# Fitting a nanobody to a Streptomyces thioredoxin family protein

An oily patch bordered by acids poses an awkward chemical problem. Covering hydrophobic side chains is favorable, but a nearby carboxylate that loses its water needs a new partner. The site considered here, on a thioredoxin family protein from Streptomyces, mixed both kinds of surface across helices, strands and a loop.

Target sequence: MKYASAVIEVNSVEQFSELLDTEPRLIVMFTATWCGPCRAIKPEFDRQSMEHGTVTFASVDIDRTPELARQFRIRQVPTFFAIVDGEQHDNFSGANWQRLDDMVHYLASH

Starting nanobody: DVQLVESGGGLVQPGGSLRLSCAASESLFGLLTRAWYRQGPGEQRELVAVIDALDKTTYADSVKGRFTISRDNAKNMVYLLMSNLRPEDTAVYYCNRINKGPWGQGTQVTVSS

The predicted pose of the binder on its target:
Amino acid sequence: MKYASAVIEVNSVEQFSELLDTEPRLIVMFTATWCGPCRAIKPEFDRQSMEHGTVTFASVDIDRTPELARQFRIRQVPTFFAIVDGEQHDNFSGANWQRLDDMVHYLASH
Amino acid sequence: DVQLVESGGGLVQPGGSLRLSCAASESLFGLLTRAWYRQGPGEQRELVAVIDALDKTTYADSVKGRFTISRDNAKNMVYLLMSNLRPEDTAVYYCNRINKGPWGQGTQVTVSS
């Protein structure tokens, strides 16, 4: 059974740049299809996207869009970034449910 | 927290050239769309040139072929090279992200014989 999700799957640098230009509060999950921990935390990322409509949730597959992975210097997956008005505010790596929740609430309240 | 500082304006004769510069402080500079705007006396601010994250450029019809937008991601700089300047190019020039505020002081360009 698939969970409902508002996560935007980013497939190009151009698409990501448009999100940066238009979305004031953005959380980005860098992921890969071969990544077990990514699959484990993805349902929570999806669930949070439905609960926090003032925050834009985006997913970037590092193999489909390697230029973005390179620009963010991604060295492991999953990696999450909090972006406010086009500026990086925080990041963390690993399937850490508490850190994800903290990051989402930070974005939703600021 | 974004700082945008325009410079390079001045008084120039018709047919002359100027290069405007904009220093920006964003951490994601290379992924953000950049633009130059201008506002002439008694006029609304208008979009002049745009450069996107893939370095694709677009220009207002009134400046196409005469103005060139560029950027240097290593230095976080945006440029506007203005050639064959005309009196109607007289304006305060501003750099910014697309449809964003706040605006800087801008840099005055005056084209007069």

All structures and binding changes below were predicted by computer, not observed in experiments. Numbering runs sequentially along each chain, rather than following an antibody scheme.

In the starting model, the binder's CDR1 loop lay across the target's Phe16, Leu20, Leu68, Phe72 and Ile83, with hydrogen bonds to its Asp21 and Glu87. CDR2 sat near the target's Val13 and Glu14, and CDR3 reached its Asp85. A script chose the edits, applying each set to the best design so far.

## Design 1: K56Q+R97M

The binder's Lys56, in CDR2, grazed the target's Glu14, while Arg97, in CDR3, hydrogen-bonded to the backbone of the target's Asp85. The K56Q+R97M variant's predicted affinity sank below that of the starting design. No reliable pose emerged. Methionine cannot make arginine's hydrogen bond, and both edits removed positive charge facing an acidic surface, so either could have been responsible.

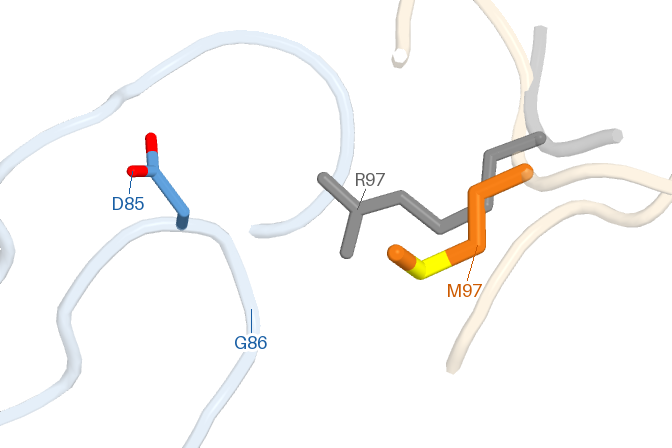
R97M beside the target's Asp85 and Gly86, with the old side chain gray, the new one orange and target residues blue. Each close-up shows one of several predicted models, with close polar atoms joined by dashes; a bond that most other predictions lack is treated as absent in the text.

## Design 2: S27R

Ser27, in the binder's CDR1, hydrogen-bonded to the target's Glu87 through both backbone and side chain. S27R rendered the binder less potent in the prediction, and its placement became uncertain. Arginine beside glutamate sounds attractive, but such a long side chain probably could not reproduce the small hydroxyl's close approach.

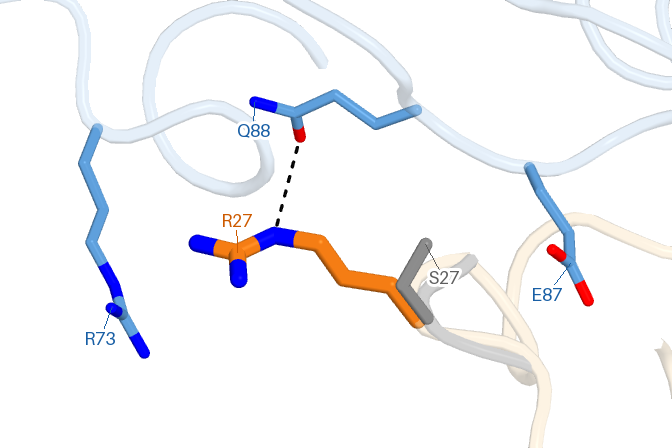
S27R with the target's Arg73, Glu87 and Gln88.

## Design 3: L28K

The binder's Leu28, in CDR1, nestled against the target's Leu20, Phe72 and Ile83. Our model estimated that L28K greatly diminished binding, and it found no convincing pose. Lysine would bring a charge among oily side chains, probably shedding water with little compensation.

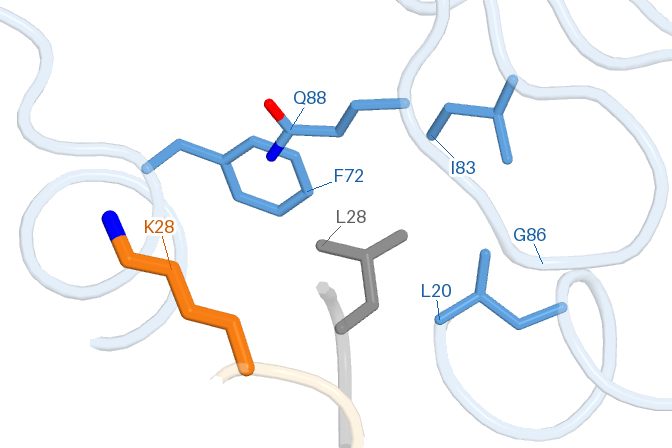
L28K, laid onto the earlier design's pose, with the target's Leu20, Phe72, Ile83, Gly86 and Gln88.

## Design 4: D55G

Asp55, in the binder's CDR2, had no lasting contact with the target. For the D55G variant, predicted affinity rose, making it the best design so far. Glycine made no steady contact either, so contacts did not explain the gain. It may have eased the loop's turn, or helped by removing negative charge from a binder facing acids.

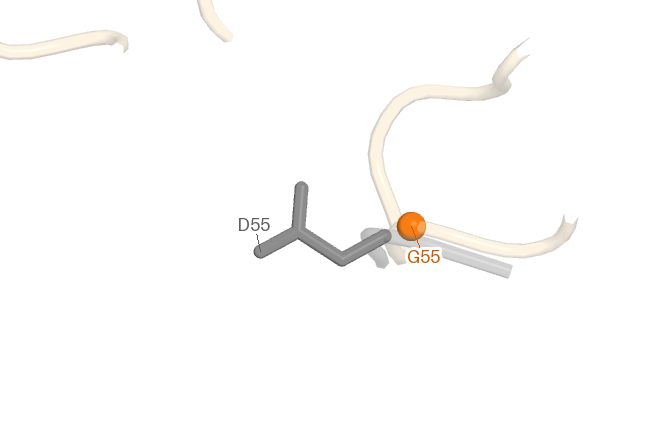
D55G, with no target residue close enough to be drawn.

## Design 5: L32F

The binder's Leu32, in CDR1, rested against the target's Leu20. With L32F, modelled binding weakened sharply compared with the D55G design. The complex had no dependable pose. Phenylalanine is also hydrophobic, which suggests that its broad, rigid ring was the wrong shape for this spot.

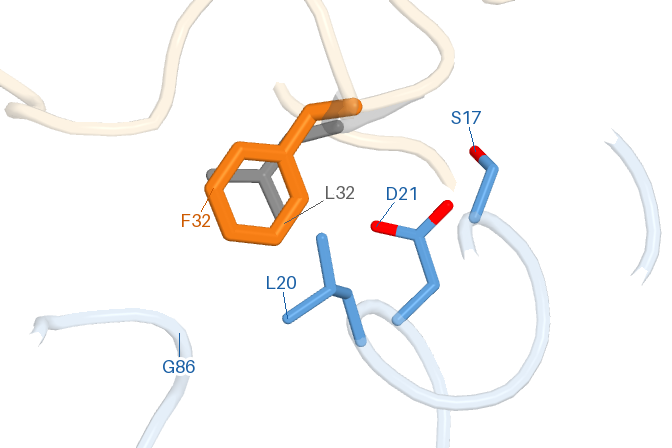
L32F with the target's Ser17, Leu20, Asp21 and Gly86.

## Design 6: L32R

This edit placed arginine at the same binder position, where leucine had touched the target's Leu20. Introducing L32R brought a steep decline in predicted binding, again without a trustworthy pose. The target's nearby acids apparently could not compensate for losing a compact hydrophobic contact.

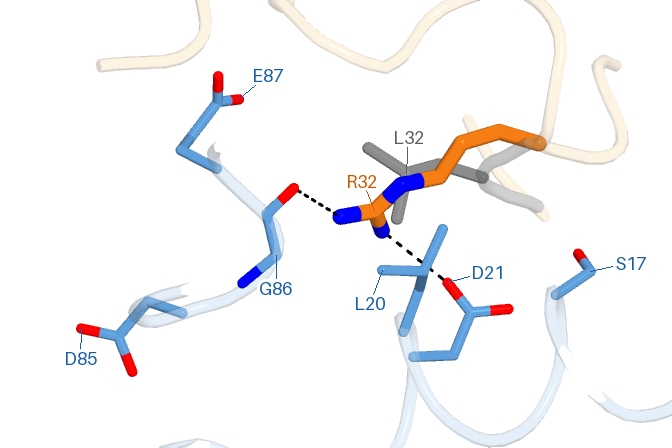
L32R with the target's Ser17, Leu20, Asp21, Asp85, Gly86 and Glu87.

## Design 7: L31F+T33S

In CDR1, the binder's Leu31 filled a pocket formed by the target's Phe16, Leu20, Leu68, Gln71 and Phe72, and its backbone hydrogen-bonded to the target's Ser17. The binder's Thr33 held the target's Asp21 through backbone and side-chain hydrogen bonds.

The L31F+T33S variant's computed affinity fell far below that of the best design so far, and no pose was convincing. Serine retained a hydroxyl, making a crowded phenylalanine the likelier cause, though the pair could not establish that.

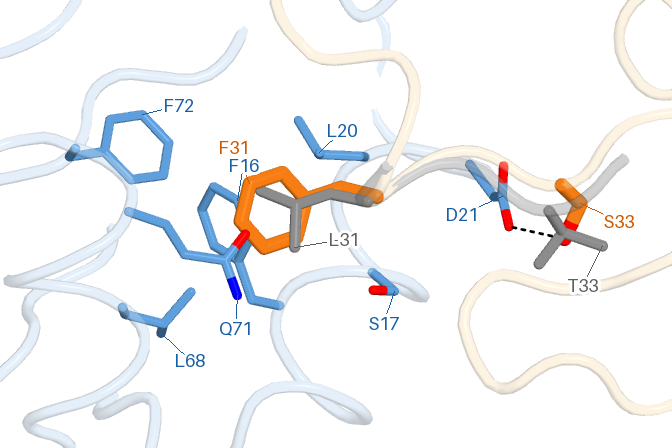
L31F+T33S with the target's Phe16, Ser17, Leu20, Asp21, Leu68, Gln71 and Phe72.

## Design 8: L32A+L54K

The binder's Leu32 touched the target's Leu20, while Leu54, in CDR2, leaned on the target's Val13 and Glu14. L32A+L54K was predicted to leave the binder much less potent. With no reliable pose, the cause stayed uncertain, but alanine probably left a gap, and lysine may have cost more in hydrophobic packing than it gained near the glutamate.

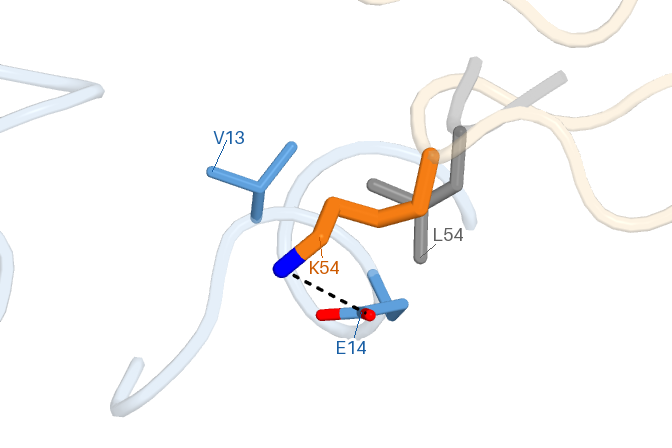
L54K with the target's Val13 and Glu14.

## Design 9: S27T+R34K

The binder's Ser27 hydrogen-bonded to the target's Glu87 and, by now, to the backbone of its Gln88. Arg34, also in CDR1, had no steady target contact. Our model estimated that S27T+R34K boosted binding, and both edits joined D55G in the best design so far.

The binder's Thr27 kept the bonds to Glu87 but not to Gln88, Lys34 made no steady contact, and Glu26 lost its packing against the target's Glu87. These contacts did not explain the gain. Threonine's branch may have steadied the loop, but neither edit was tested alone.

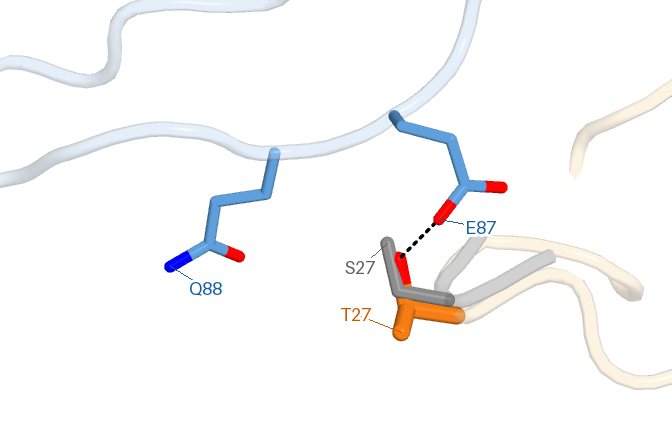
S27T with the target's Glu87 and Gln88.

## Design 10: G30I+A53Q

The binder's Gly30, in CDR1, had no steady target contact, and Ala53, in CDR2, only brushed the target's Ser17. For the G30I+A53Q variant, predicted affinity fell.

Isoleucine packed against the target's Gln71 and glutamine against its Ser17. The binder's Asp52 no longer sat close to the like-charged target Glu14, but the binder's Arg97 lost its bond to the target's Asp85 backbone. The added bulk may have nudged the binder out of position.

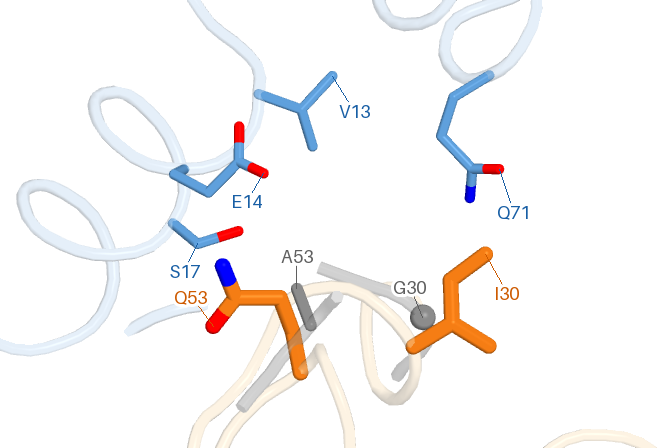
G30I+A53Q with the target's Val13, Glu14, Ser17 and Gln71.

## Design 11: E26H+L31T

The binder's Glu26, in CDR1, skimmed the target's Glu87, while Leu31 occupied the hydrophobic pocket. With E26H+L31T, computed binding weakened greatly and no clear pose remained. Threonine, shorter and more polar than leucine, probably filled the pocket poorly, though histidine may have contributed.

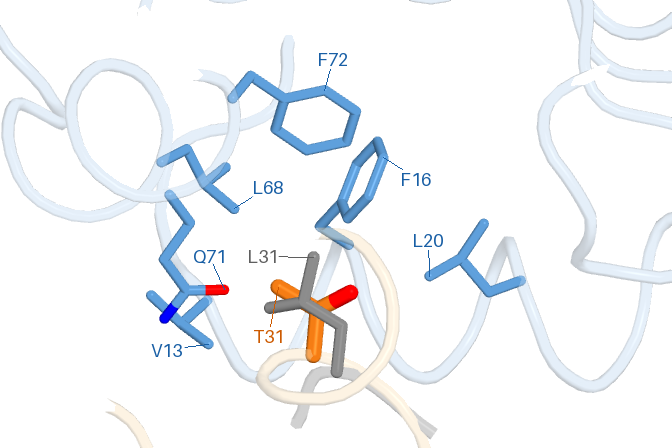
L31T with the target's Val13, Phe16, Leu20, Leu68, Gln71 and Phe72.

## Design 12: G30E+L31I

This pair changed the binder's Gly30, which lacked steady contacts, and the pocket-filling Leu31. Introducing G30E+L31I produced a large decline in predicted binding.

Glutamate scarcely reached the target's Gln71. Isoleucine kept most pocket contacts and added packing on the target's Ser17, but missed its Leu68. The binder's Thr33 lost its backbone bond to the target's Asp21, and new contacts from binder residues 26, 27 and 33 did not compensate. Isoleucine's earlier branch may have shifted the loop, and the extra acid may also have hurt.

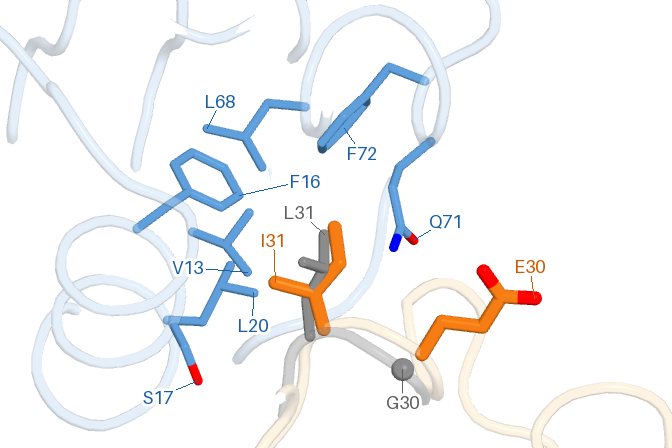
G30E+L31I with the target's Val13, Phe16, Ser17, Leu20, Leu68, Gln71 and Phe72.

## Design 13: T27A+L31G

The binder's Thr27 hydrogen-bonded to the target's Glu87, and Leu31 sat in the pocket. The T27A+L31G variant's expected affinity dropped far below that of the best design so far, with no credible pose. Removing both the hydroxyl and the pocket's occupant probably loosened two attachments at once.

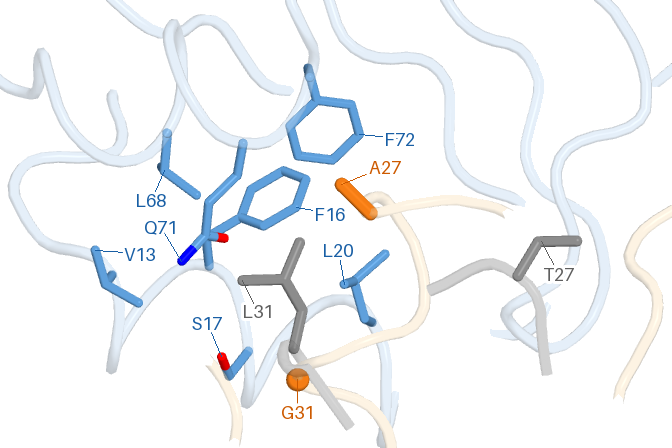
T27A+L31G with the target's Val13, Phe16, Ser17, Leu20, Leu68, Gln71 and Phe72.

## Design 14: L31Y+L32V

Both of these binder leucines touched the target's Leu20, with Leu31 also lining the rest of the pocket. L31Y+L32V rendered the binder far less potent in the model.

Tyrosine reached the target's Val13 and hydrogen-bonded to its Gln71, but lost contact with its Phe72. Valine still touched Leu20. A displaced ring, looser packing by valine, or both may have outweighed the new bond.

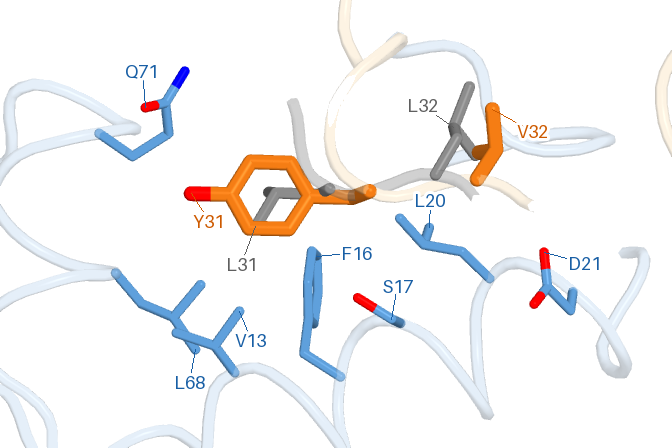
L31Y+L32V with the target's Val13, Phe16, Ser17, Leu20, Asp21, Leu68 and Gln71.

## Design 15: G30Y+L31M

Again the edits fell on the binder's Gly30, with no steady partner, and Leu31, in the pocket. Our model estimated that G30Y+L31M diminished binding.

Tyrosine lay against the target's Gln71, while methionine gained the target's Val13 but lost its Gln71 and Phe72. Flexible methionine may have adapted better than other replacements while still filling the pocket less well than leucine, although tyrosine's share was unknown.

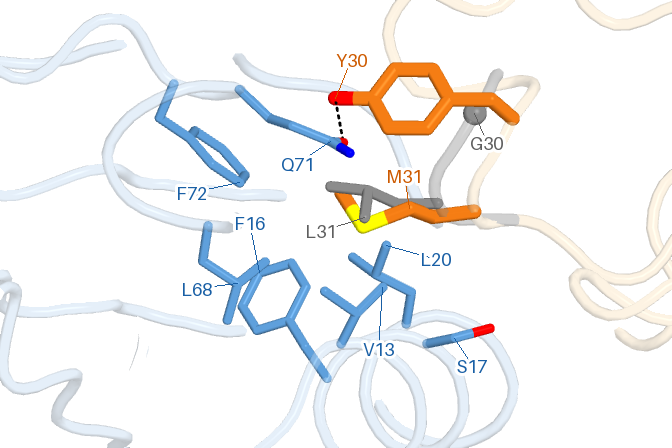
G30Y+L31M with the target's Val13, Phe16, Ser17, Leu20, Leu68, Gln71 and Phe72.

## Design 16: G30A+K56R

Neither the binder's Gly30 nor its Lys56 held a steady target contact at this stage. For the G30A+K56R variant, predicted affinity rose, and both edits were kept.

Arginine formed a salt bridge with the target's Glu14, and the binder's Asp52 no longer sat close to that acid. Alanine just brushed the target's Gln71, while the binder's Glu26 and Leu28 gained packing on the target's Glu87 and Gln88, respectively. The salt bridge was a plausible source of the gain, but alanine could also have stiffened CDR1.

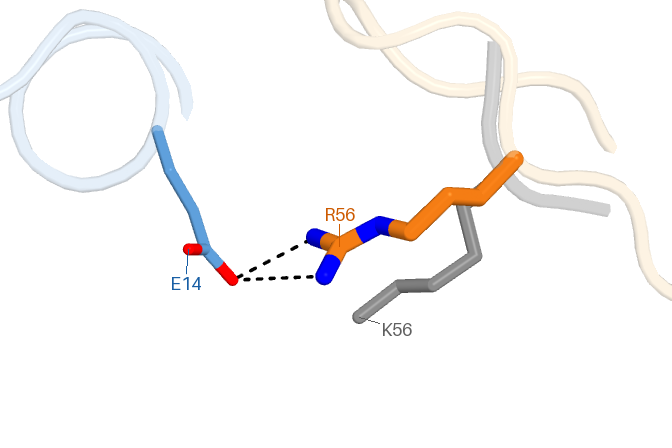
K56R with the target's Glu14.

## What this target wants

Design 16 was the best overall, carrying S27T+G30A+R34K+D55G+K56R. It had a confidently modelled interface and was predicted to bind far better than the start.

Final nanobody: DVQLVESGGGLVQPGGSLRLSCAASETLFALLTKAWYRQGPGEQRELVAVIDALGRTTYADSVKGRFTISRDNAKNMVYLLMSNLRPEDTAVYYCNRINKGPWGQGTQVTVSS

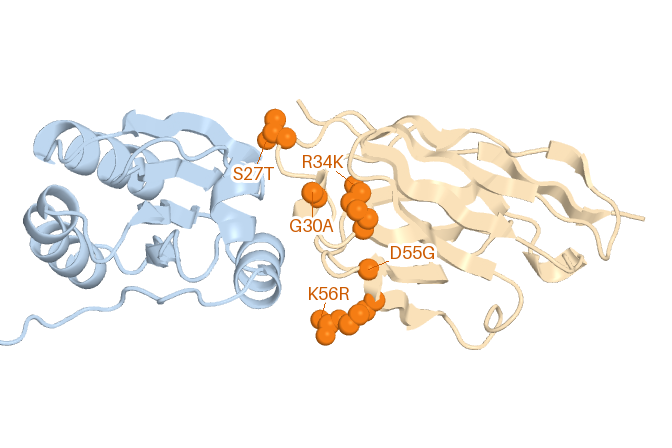
The final complex, with the target pale blue, the binder pale orange and side chains that differ from the start as orange spheres.

The predictions favor a hydrophobic core of leucines at binder positions 28, 31 and 32, gathered around the target's Leu20 and, for the first two, its Phe72. Every design that replaced one was predicted to bind worse, although position 31 was never edited alone.

Around that core, they favor polar partners for the target's acidic residues: a small hydroxyl side chain at binder position 27 for Glu87, threonine at 33 for Asp21, arginine at 56 for Glu14, and arginine at 97 for the Asp85 backbone. Support for the last three came only from modelled contacts and paired edits. Small residues also suited binder positions 30 and 55.

The predictions argue against putting charges, aromatic rings or smaller side chains in the leucine core, and against arginine at binder position 27. They favor keeping the core's shape and matching charges at its rim, where a long side chain has room to reach its partner.